# Recognition of a DUF3786 domain by a helical minibinder

A tryptophan projects from a helix of the DUF3786 domain-containing protein of Desulfosporosinus, flanked by aliphatic side chains. Around it lies the site addressed here by a 73-residue minibinder. Every structure and binding outcome that follows comes from prediction, and none from experiment.

Target sequence: MLRLGATLSGDKLSIKCLGKDFTVDAKGNIISDCHVNIWVTVPLLNYIIHCAGNDLTGKWVTFRELSKEKIWDSYFEHKFEKPLKQIADIYPDLLEDMIHIFGGKQVEKSYSSDISLVLYPLPKVPMLICYSKPEEDLESKLNVFFDSSAGDNLNVDLIYSLCGGLLTMFEKIKSRHIQP

Starting binder: EEEEEEEEDDDDDGGGDEQYPKSTRKWIRRYRRRIKSDKYSEQDKEIARRRLEIALAVPALYAKLEDQLAKFQ

Predicted complex (target, then binder):
Amino acid sequence: MLRLGATLSGDKLSIKCLGKDFTVDAKGNIISDCHVNIWVTVPLLNYIIHCAGNDLTGKWVTFRELSKEKIWDSYFEHKFEKPLKQIADIYPDLLEDMIHIFGGKQVEKSYSSDISLVLYPLPKVPMLICYSKPEEDLESKLNVFFDSSAGDNLNVDLIYSLCGGLLTMFEKIKSRHIQP
Amino acid sequence: EEEEEEEEDDDDDGGGDEQYPKSTRKWIRRYRRRIKSDKYSEQDKEIARRRLEIALAVPALYAKLEDQLAKFQ
């Protein structure tokens, strides 16, 4: 289970997805307290099957650099980074929720941001979020990076799909706290 | 994107996709409609084609998973 960063108990595999516990049985049934759709379950199951388990390189790259395809030019920025920035602007406590609810860890501010967090959508697919609050003369800024090994552990199309599912989770927590 | 909205698109029409679970059939229909629509960019449509392929491969994924989980025994 070192390959996956998971634990095996009997015939069931236990694995964390963004700090949440998922149990997968021998038939591929997923047991979790979270509501999930195929855009979370398919990446999770593909990770179990295909994760190479390569050591993290410690080199942070953008999604575009990870994918190496022109089809993703500005797409991840538009579909994930900007919406996440908008949530963080409206609901600043999201950053604390990332730490305390979603298993995130604050790291050094070496990227010229107000806060830097590492999240683990899957154990071998770490994601770095760097956020700077809006100031009087400066717009807010949010950038997302992945360890350069992430594409060996989950196909980039599935990393994108999983990010979409994570964004939905963040939007829902914002909605519960800002506009009942 | 579409999963973020959780929107119900239509009822089950049963058109040729009976081998897929109901939730997967919903996404297959949604992305087939998106690919044909004039409302989306070619970039959006290409990403939708990739997501459609993922959804269509779900039965094969479960078959492969069952084989792989047997090896963890």

At the outset, the binder's Trp27 and Tyr31, in helix 2, rest against that tryptophan, the target's Trp39. Binder helix 3 runs from the target's Ile71 and Tyr75, past Val42, to Leu45 and Ile49. Each variant is compared with the parent sequence, meaning the best design up to that point, and all mutations are in the binder.

## 1. E18S+E53K

The E18S+E53K variant is predicted to bind about as well as the parent sequence. Positions 18, in helix 1, and 53, in helix 3, make no steady target contact before or after, which probably explains why their charges matter so little. Neither mutation is kept.

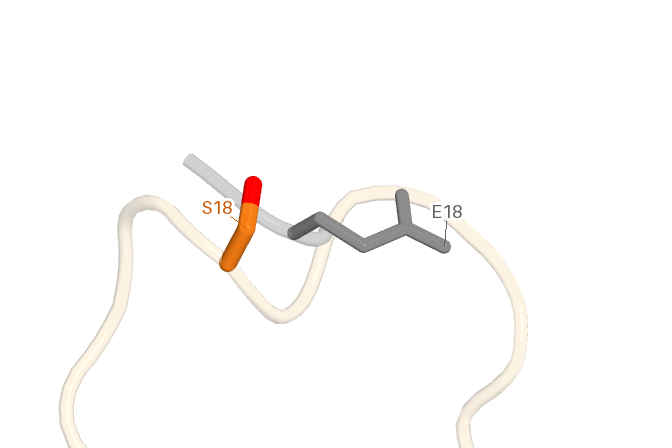
E18S, with no target residue near enough to draw; close-ups show the old side chain in gray, the new in orange and target residues in blue. Only one of the repeated predictions is pictured each time, with dashes for its possible hydrogen bonds; some don't hold up in repeat predictions, and the text doesn't count them.

## 2. Y62Q

For Y62Q, the computed consequence is that binding worsens. Tyr62, in helix 3, lies against the target's Gly28 and Leu45, whereas glutamine only grazes them and Lys27. The binder's Leu61 also loses the target's Val42. In this pose, a flexible amide seems a poor substitute for the ring's nonpolar surface, and tyrosine stays.

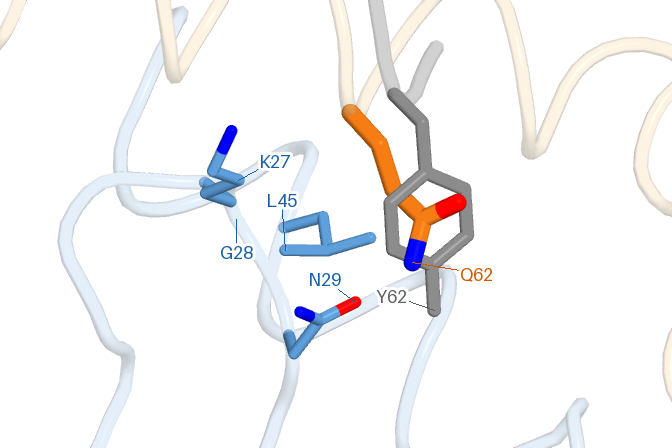
Y62Q with target residues Lys27, Gly28, Asn29 and Leu45.

## 3. E66H

Mutant E66H preserves predicted binding. Glu66, in helix 3, brushes the target's Ala26, and histidine brushes Lys27 instead, while the binder's Tyr62 loses the target's Gly28. Neither side chain at 66 appears to contribute much, and the parent sequence stands.

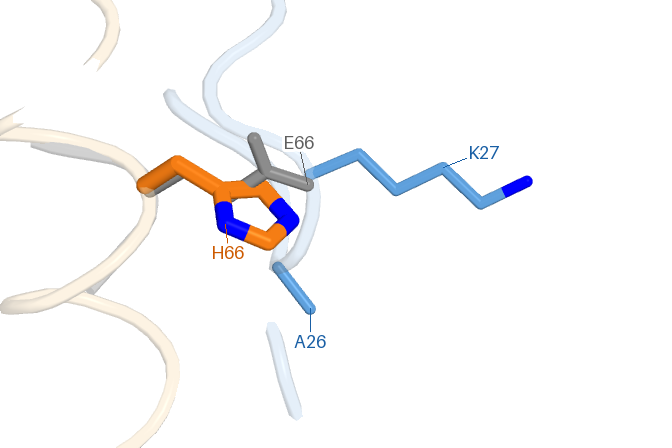
E66H beside the target's Ala26 and Lys27.

## 4. L61N

Per the model, L61N probably boosts affinity. Leu61, in helix 3, contacts the target's Val42, Leu45 and Asn46, while asparagine has no steady partner. The pose shifts: binder residues Pro21, Ser23 and Lys26 now meet the target's Gly28, Thr41 and Ile38, respectively. In exchange, the binder's Tyr31 withdraws from target Trp39, and its Gln43 loosens its hold around target Ile71.

The benefit seems to come from reseating the whole binder, so a well-surrounded leucine can still favor an inferior pose. This variant becomes the parent sequence.

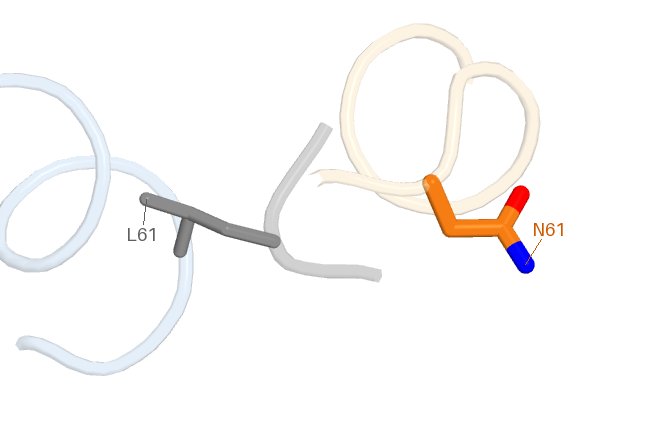
L61N, with the old binder laid onto the new pose and no target residue near enough to draw.

## 5. R51F+Y62L

Consider R51F+Y62L, which is predicted to help binding. In helix 3, Arg51 lies along the target's Tyr160 and Ser161; phenylalanine contacts Asp157, Leu158 and Ser161 of the same target helix. A ring plausibly suits Leu158 better than a charged group does. Tyr62 now touches only the target's Lys27, and leucine adds Gly28, although the binder's Lys26 loses target Ile38. The credit cannot be divided between the mutations, and both enter the parent sequence.

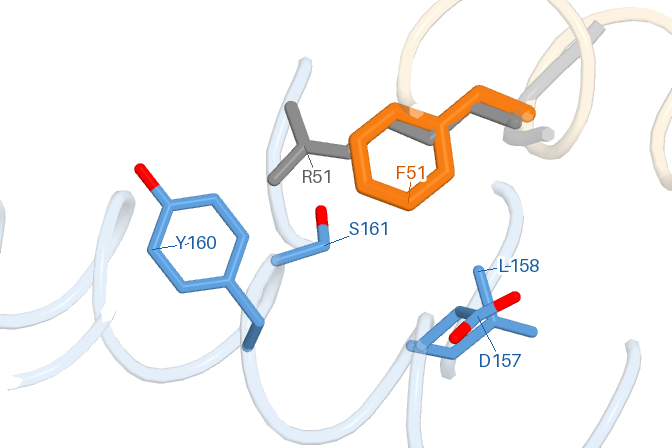
R51F with target residues Asp157, Leu158, Tyr160 and Ser161.

## 6. I47M

With I47M in place, the modelled binding matches that of the parent sequence. Ile47, in helix 3, sits against the target's Ile71, Trp72 and Tyr75. The longer methionine keeps Trp72 but trades the others for Asp157 and Tyr160. The exchange appears to be even, and isoleucine is retained.

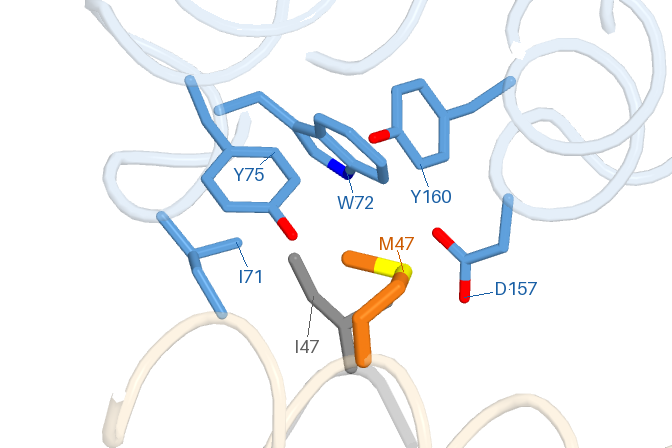
I47M among the target's Ile71, Trp72, Tyr75, Asp157 and Tyr160.

## 7. Y31R+I47V

The Y31R+I47V variant is a far weaker binder in prediction. Tyr31 only skims the target's Trp39, arginine makes no steady contact, and Val47 keeps all of isoleucine's partners. Elsewhere, binder Pro21 leaves target Gly28, and binder Phe51 moves from target Leu158 to Tyr160. The local contacts do not explain so large a decline, and neither mutation can be singled out. Both are dropped.

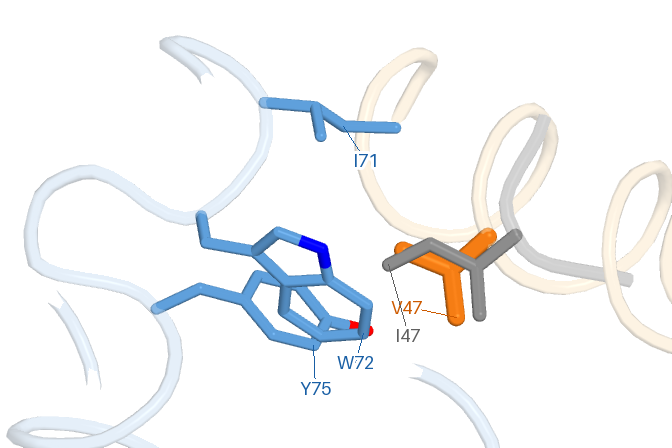
I47V against the target's Ile71, Trp72 and Tyr75.

## 8. L65I

L65I is computed to improve binding. Leu65, late in helix 3, contacts only the target's Ile48 in the current pose, while isoleucine also reaches Ala26 and Ile49. The binder's Leu69 gains the target's Asp11 and Lys12, and binder Lys26 regains target Ile38, though a hydrogen bond from binder Asn61 to target His50 disappears.

Leucine and isoleucine are isomers, so the gain probably reflects shape: branching nearer the backbone seems to fit this nonpolar patch. The variant becomes the parent sequence.

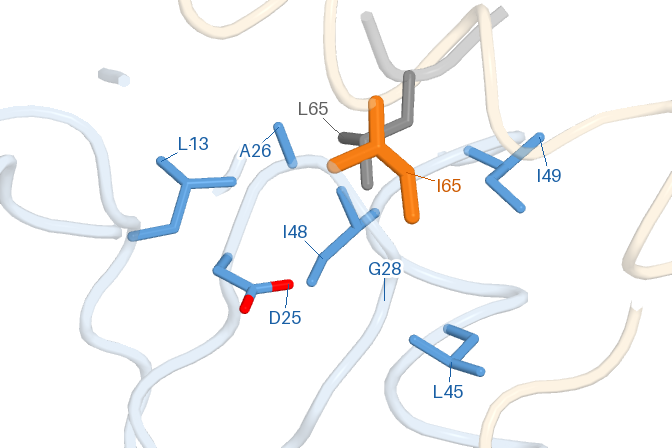
L65I with nearby target residues, including Ala26, Ile48 and Ile49.

## 9. L62A

Mutant L62A shows greatly diminished binding in the model. Leu62 now rests only lightly on the target's Ala26, Lys27 and Gly28. Alanine gives up Gly28, and binder Leu69 loses target Asp11. These small changes hardly account for the decline, though leucine's bulk may help to seat the helix. Leucine stays.

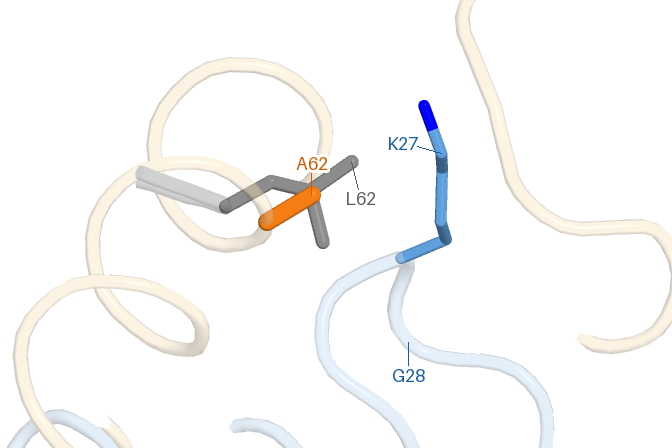
L62A beside the target's Lys27 and Gly28.

## 10. R30S

According to the prediction, R30S probably leaves affinity unaltered. Arg30, in helix 2, lies against the target's Ile38, and the short serine has no steady contact. Binder Leu69 again loses target Asp11, so that loss alone is unlikely to explain the previous result. The arginine contact looks dispensable, but the parent sequence is unchanged.

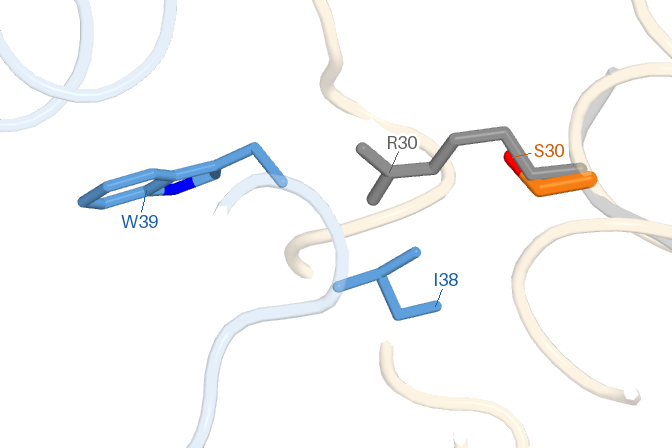
R30S near the target's Ile38 and Trp39.

## 11. W27K

Next is W27K, which is expected to hurt binding. Trp27, in helix 2, spans the target's Ile38, Trp39, Val42, Pro43 and Leu158. Lysine keeps only Ile38 and forms a hydrogen bond to Ser161, while binder residues Pro21, Ser23 and Lys26 lose their contacts. A slender, charged chain apparently cannot replace an indole over this broad hydrophobic surface. Tryptophan is retained.

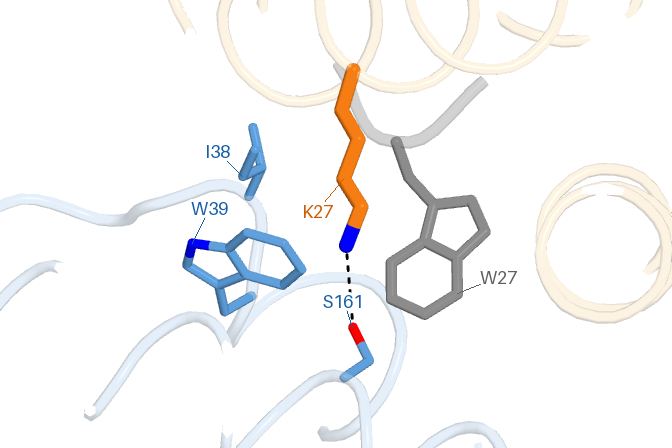
W27K, with the old binder laid onto the new pose, near the target's Ile38, Trp39 and Ser161.

## 12. L62F

With L62F in place, the target is predicted to be engaged far worse than by the parent sequence. Where leucine makes light contact, phenylalanine presses on the target's Lys27, Gly28, Leu45 and Ile49. However, binder Lys64 loses target Ile49, and binder Lys26 loses target Ile38. The ring may crowd its neighbors off the surface. Taken with L62A, this suggests that the current pose needs a medium-sized side chain here, and leucine remains.

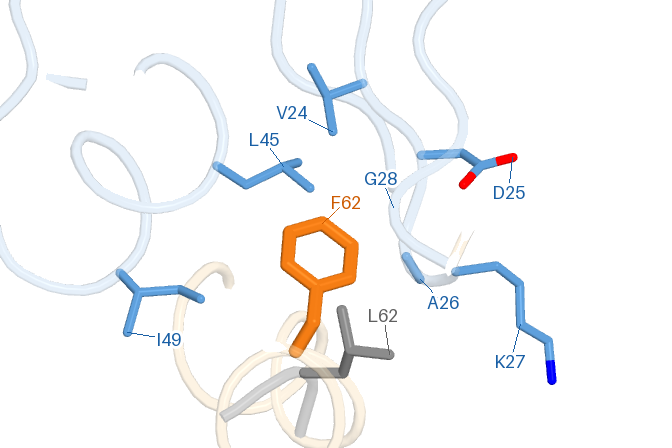
L62F with surrounding target residues, including Lys27, Gly28, Leu45 and Ile49.

## 13. A55V

The A55V variant is modelled as a weaker binder than the parent sequence. Ala55, in helix 3, just reaches the target's Val42, while valine contacts both Val42 and Ile38. Despite some gains elsewhere, the binder's Pro21, Ser23 and Lys26 all lose their partners. The added bulk may act as a wedge, so alanine is kept.

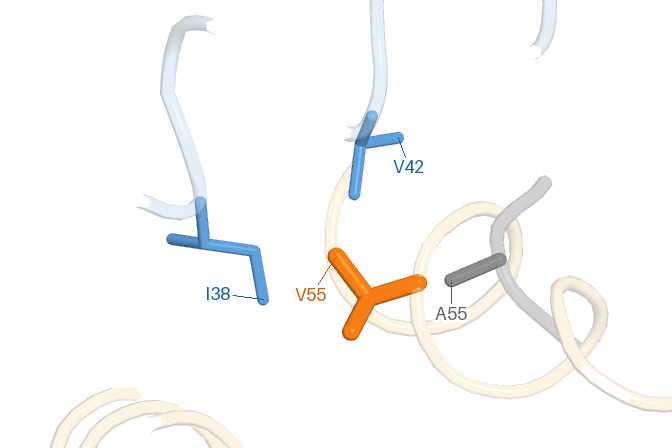
A55V facing the target's Ile38 and Val42.

## 14. N61L+Q73M

Under N61L+Q73M, computed binding worsens. Asn61 by now touches the target's Ile49, and leucine adds Asn46 and His50. At the binder's C-terminus, Gln73 hydrogen-bonds to the backbone of target Gly10; methionine gives this up and rests on Asp11. Binder Pro21 and Ile65 also lose target Gly28 and Ile48, respectively. The decline agrees with the earlier preference for asparagine, but the lost hydrogen bond could contribute too. Neither mutation is kept.

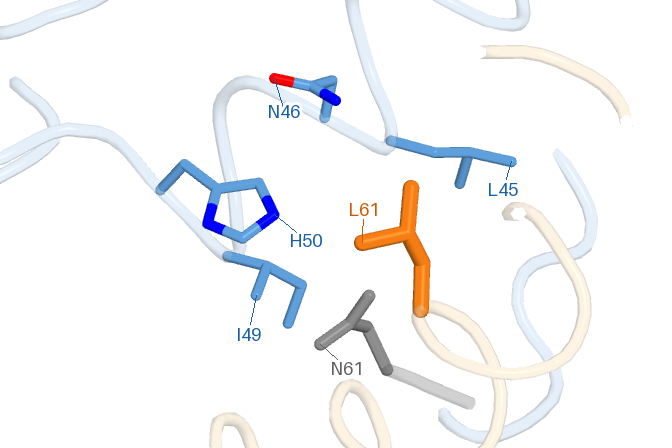
N61L with the target's Leu45, Asn46, Ile49 and His50.

## 15. N61V

Mutant N61V has sharply diminished predicted binding. Valine extends asparagine's contact with the target's Ile49 to Leu45 and Asn46, but the binder's Pro21, Ser23 and Lys26 disengage. These are the contacts that first appeared with L61N. Both aliphatic residues tried at 61 thus seem to gain local packing at the expense of the overall pose, and asparagine stays.

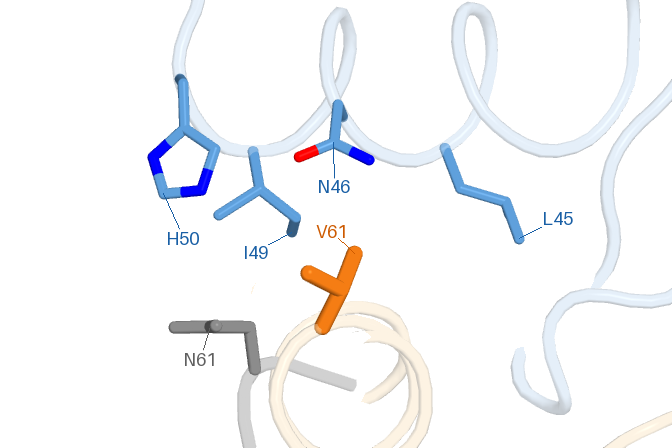
N61V with the target's Leu45, Asn46, Ile49 and His50.

## 16. R50I+F51L

Per the model, R50I+F51L probably lowers affinity a great deal. Arg50, in helix 3, forms salt bridges with the target's Glu69 and Asp157 and leans on Ile71. Isoleucine merely touches Asp157, offering the carboxylates no countercharge. Leu51 keeps phenylalanine's contacts with target Asp157 and Ser161 but misses Leu158. Binder Gln43 and Glu46 also release target Ile71. Either mutation could be costly, and both are discarded.

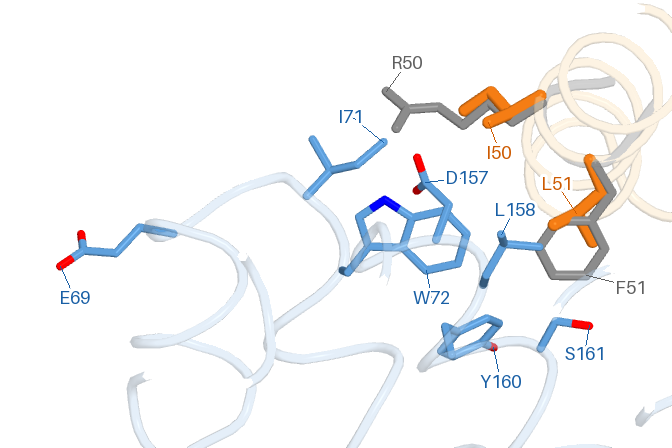
R50I+F51L with nearby target residues, including Glu69, Ile71, Asp157 and Leu158.

## 17. F51K+A55Q

Take F51K+A55Q, which is predicted to hurt binding badly. Lys51 abandons phenylalanine's partners on the target, Asp157, Leu158 and Ser161, for Tyr160, much where arginine once lay. Gln55, like alanine, only grazes target Val42, and binder Pro21, Ser23 and Lys26 lose their contacts. Losing the ring and enlarging position 55 are both plausible causes, and the parent sequence stands.

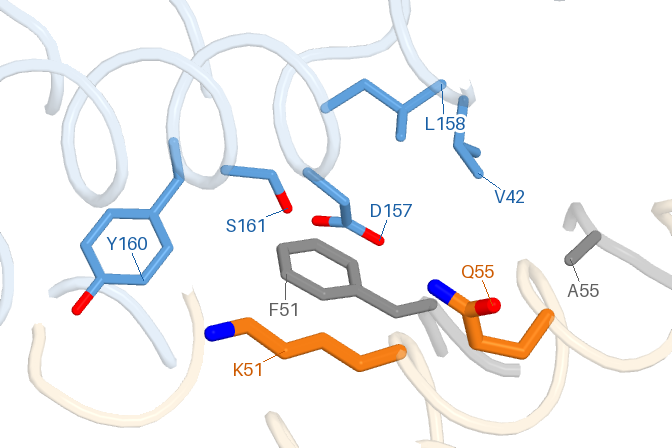
F51K+A55Q with the target's Val42, Asp157, Leu158, Tyr160 and Ser161.

## What the target wants

The best design is variant 8, which carries R51F+L61N+Y62L+L65I. Its interface is modelled with confidence, and it is predicted to bind far better than the starting sequence.

Final binder: EEEEEEEEDDDDDGGGDEQYPKSTRKWIRRYRRRIKSDKYSEQDKEIARRFLEIALAVPANLAKIEDQLAKFQ

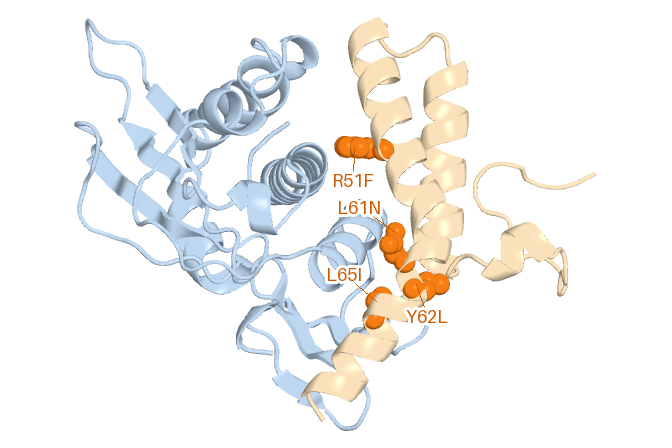
The final complex, with the target in pale blue, the binder in pale orange and side chains that differ from the start as orange spheres.

The predictions favor a broad aromatic side chain at binder position 27, covering the target's Trp39 and its nonpolar neighbors. They also favor designs with phenylalanine at 51, against target Leu158, and arginine at 50, between target Glu69 and Asp157, although these positions were changed only in double mutants.

One end of binder helix 3 offers isoleucine or methionine at 47 to the target's Trp72, supported by the untested Gln43 and Asp44, which bond to the target's Ile71 backbone and to its Tyr75 and Lys79. At the other end, the predictions prefer isoleucine at 65, against target Ile48 and Ile49, with leucine at 62, polar asparagine at 61 and small alanine at 55. Binder positions 18, 30, 53 and 66 tolerate the changes tried.

The changes to avoid, in these predictions, are lysine at 27, aliphatic residues at 61, more bulk at 55, and a much smaller or an aromatic side chain at 62. Extra local contact is often a poor bargain on this target when it costs the binder its hold through Pro21, Ser23 and Lys26.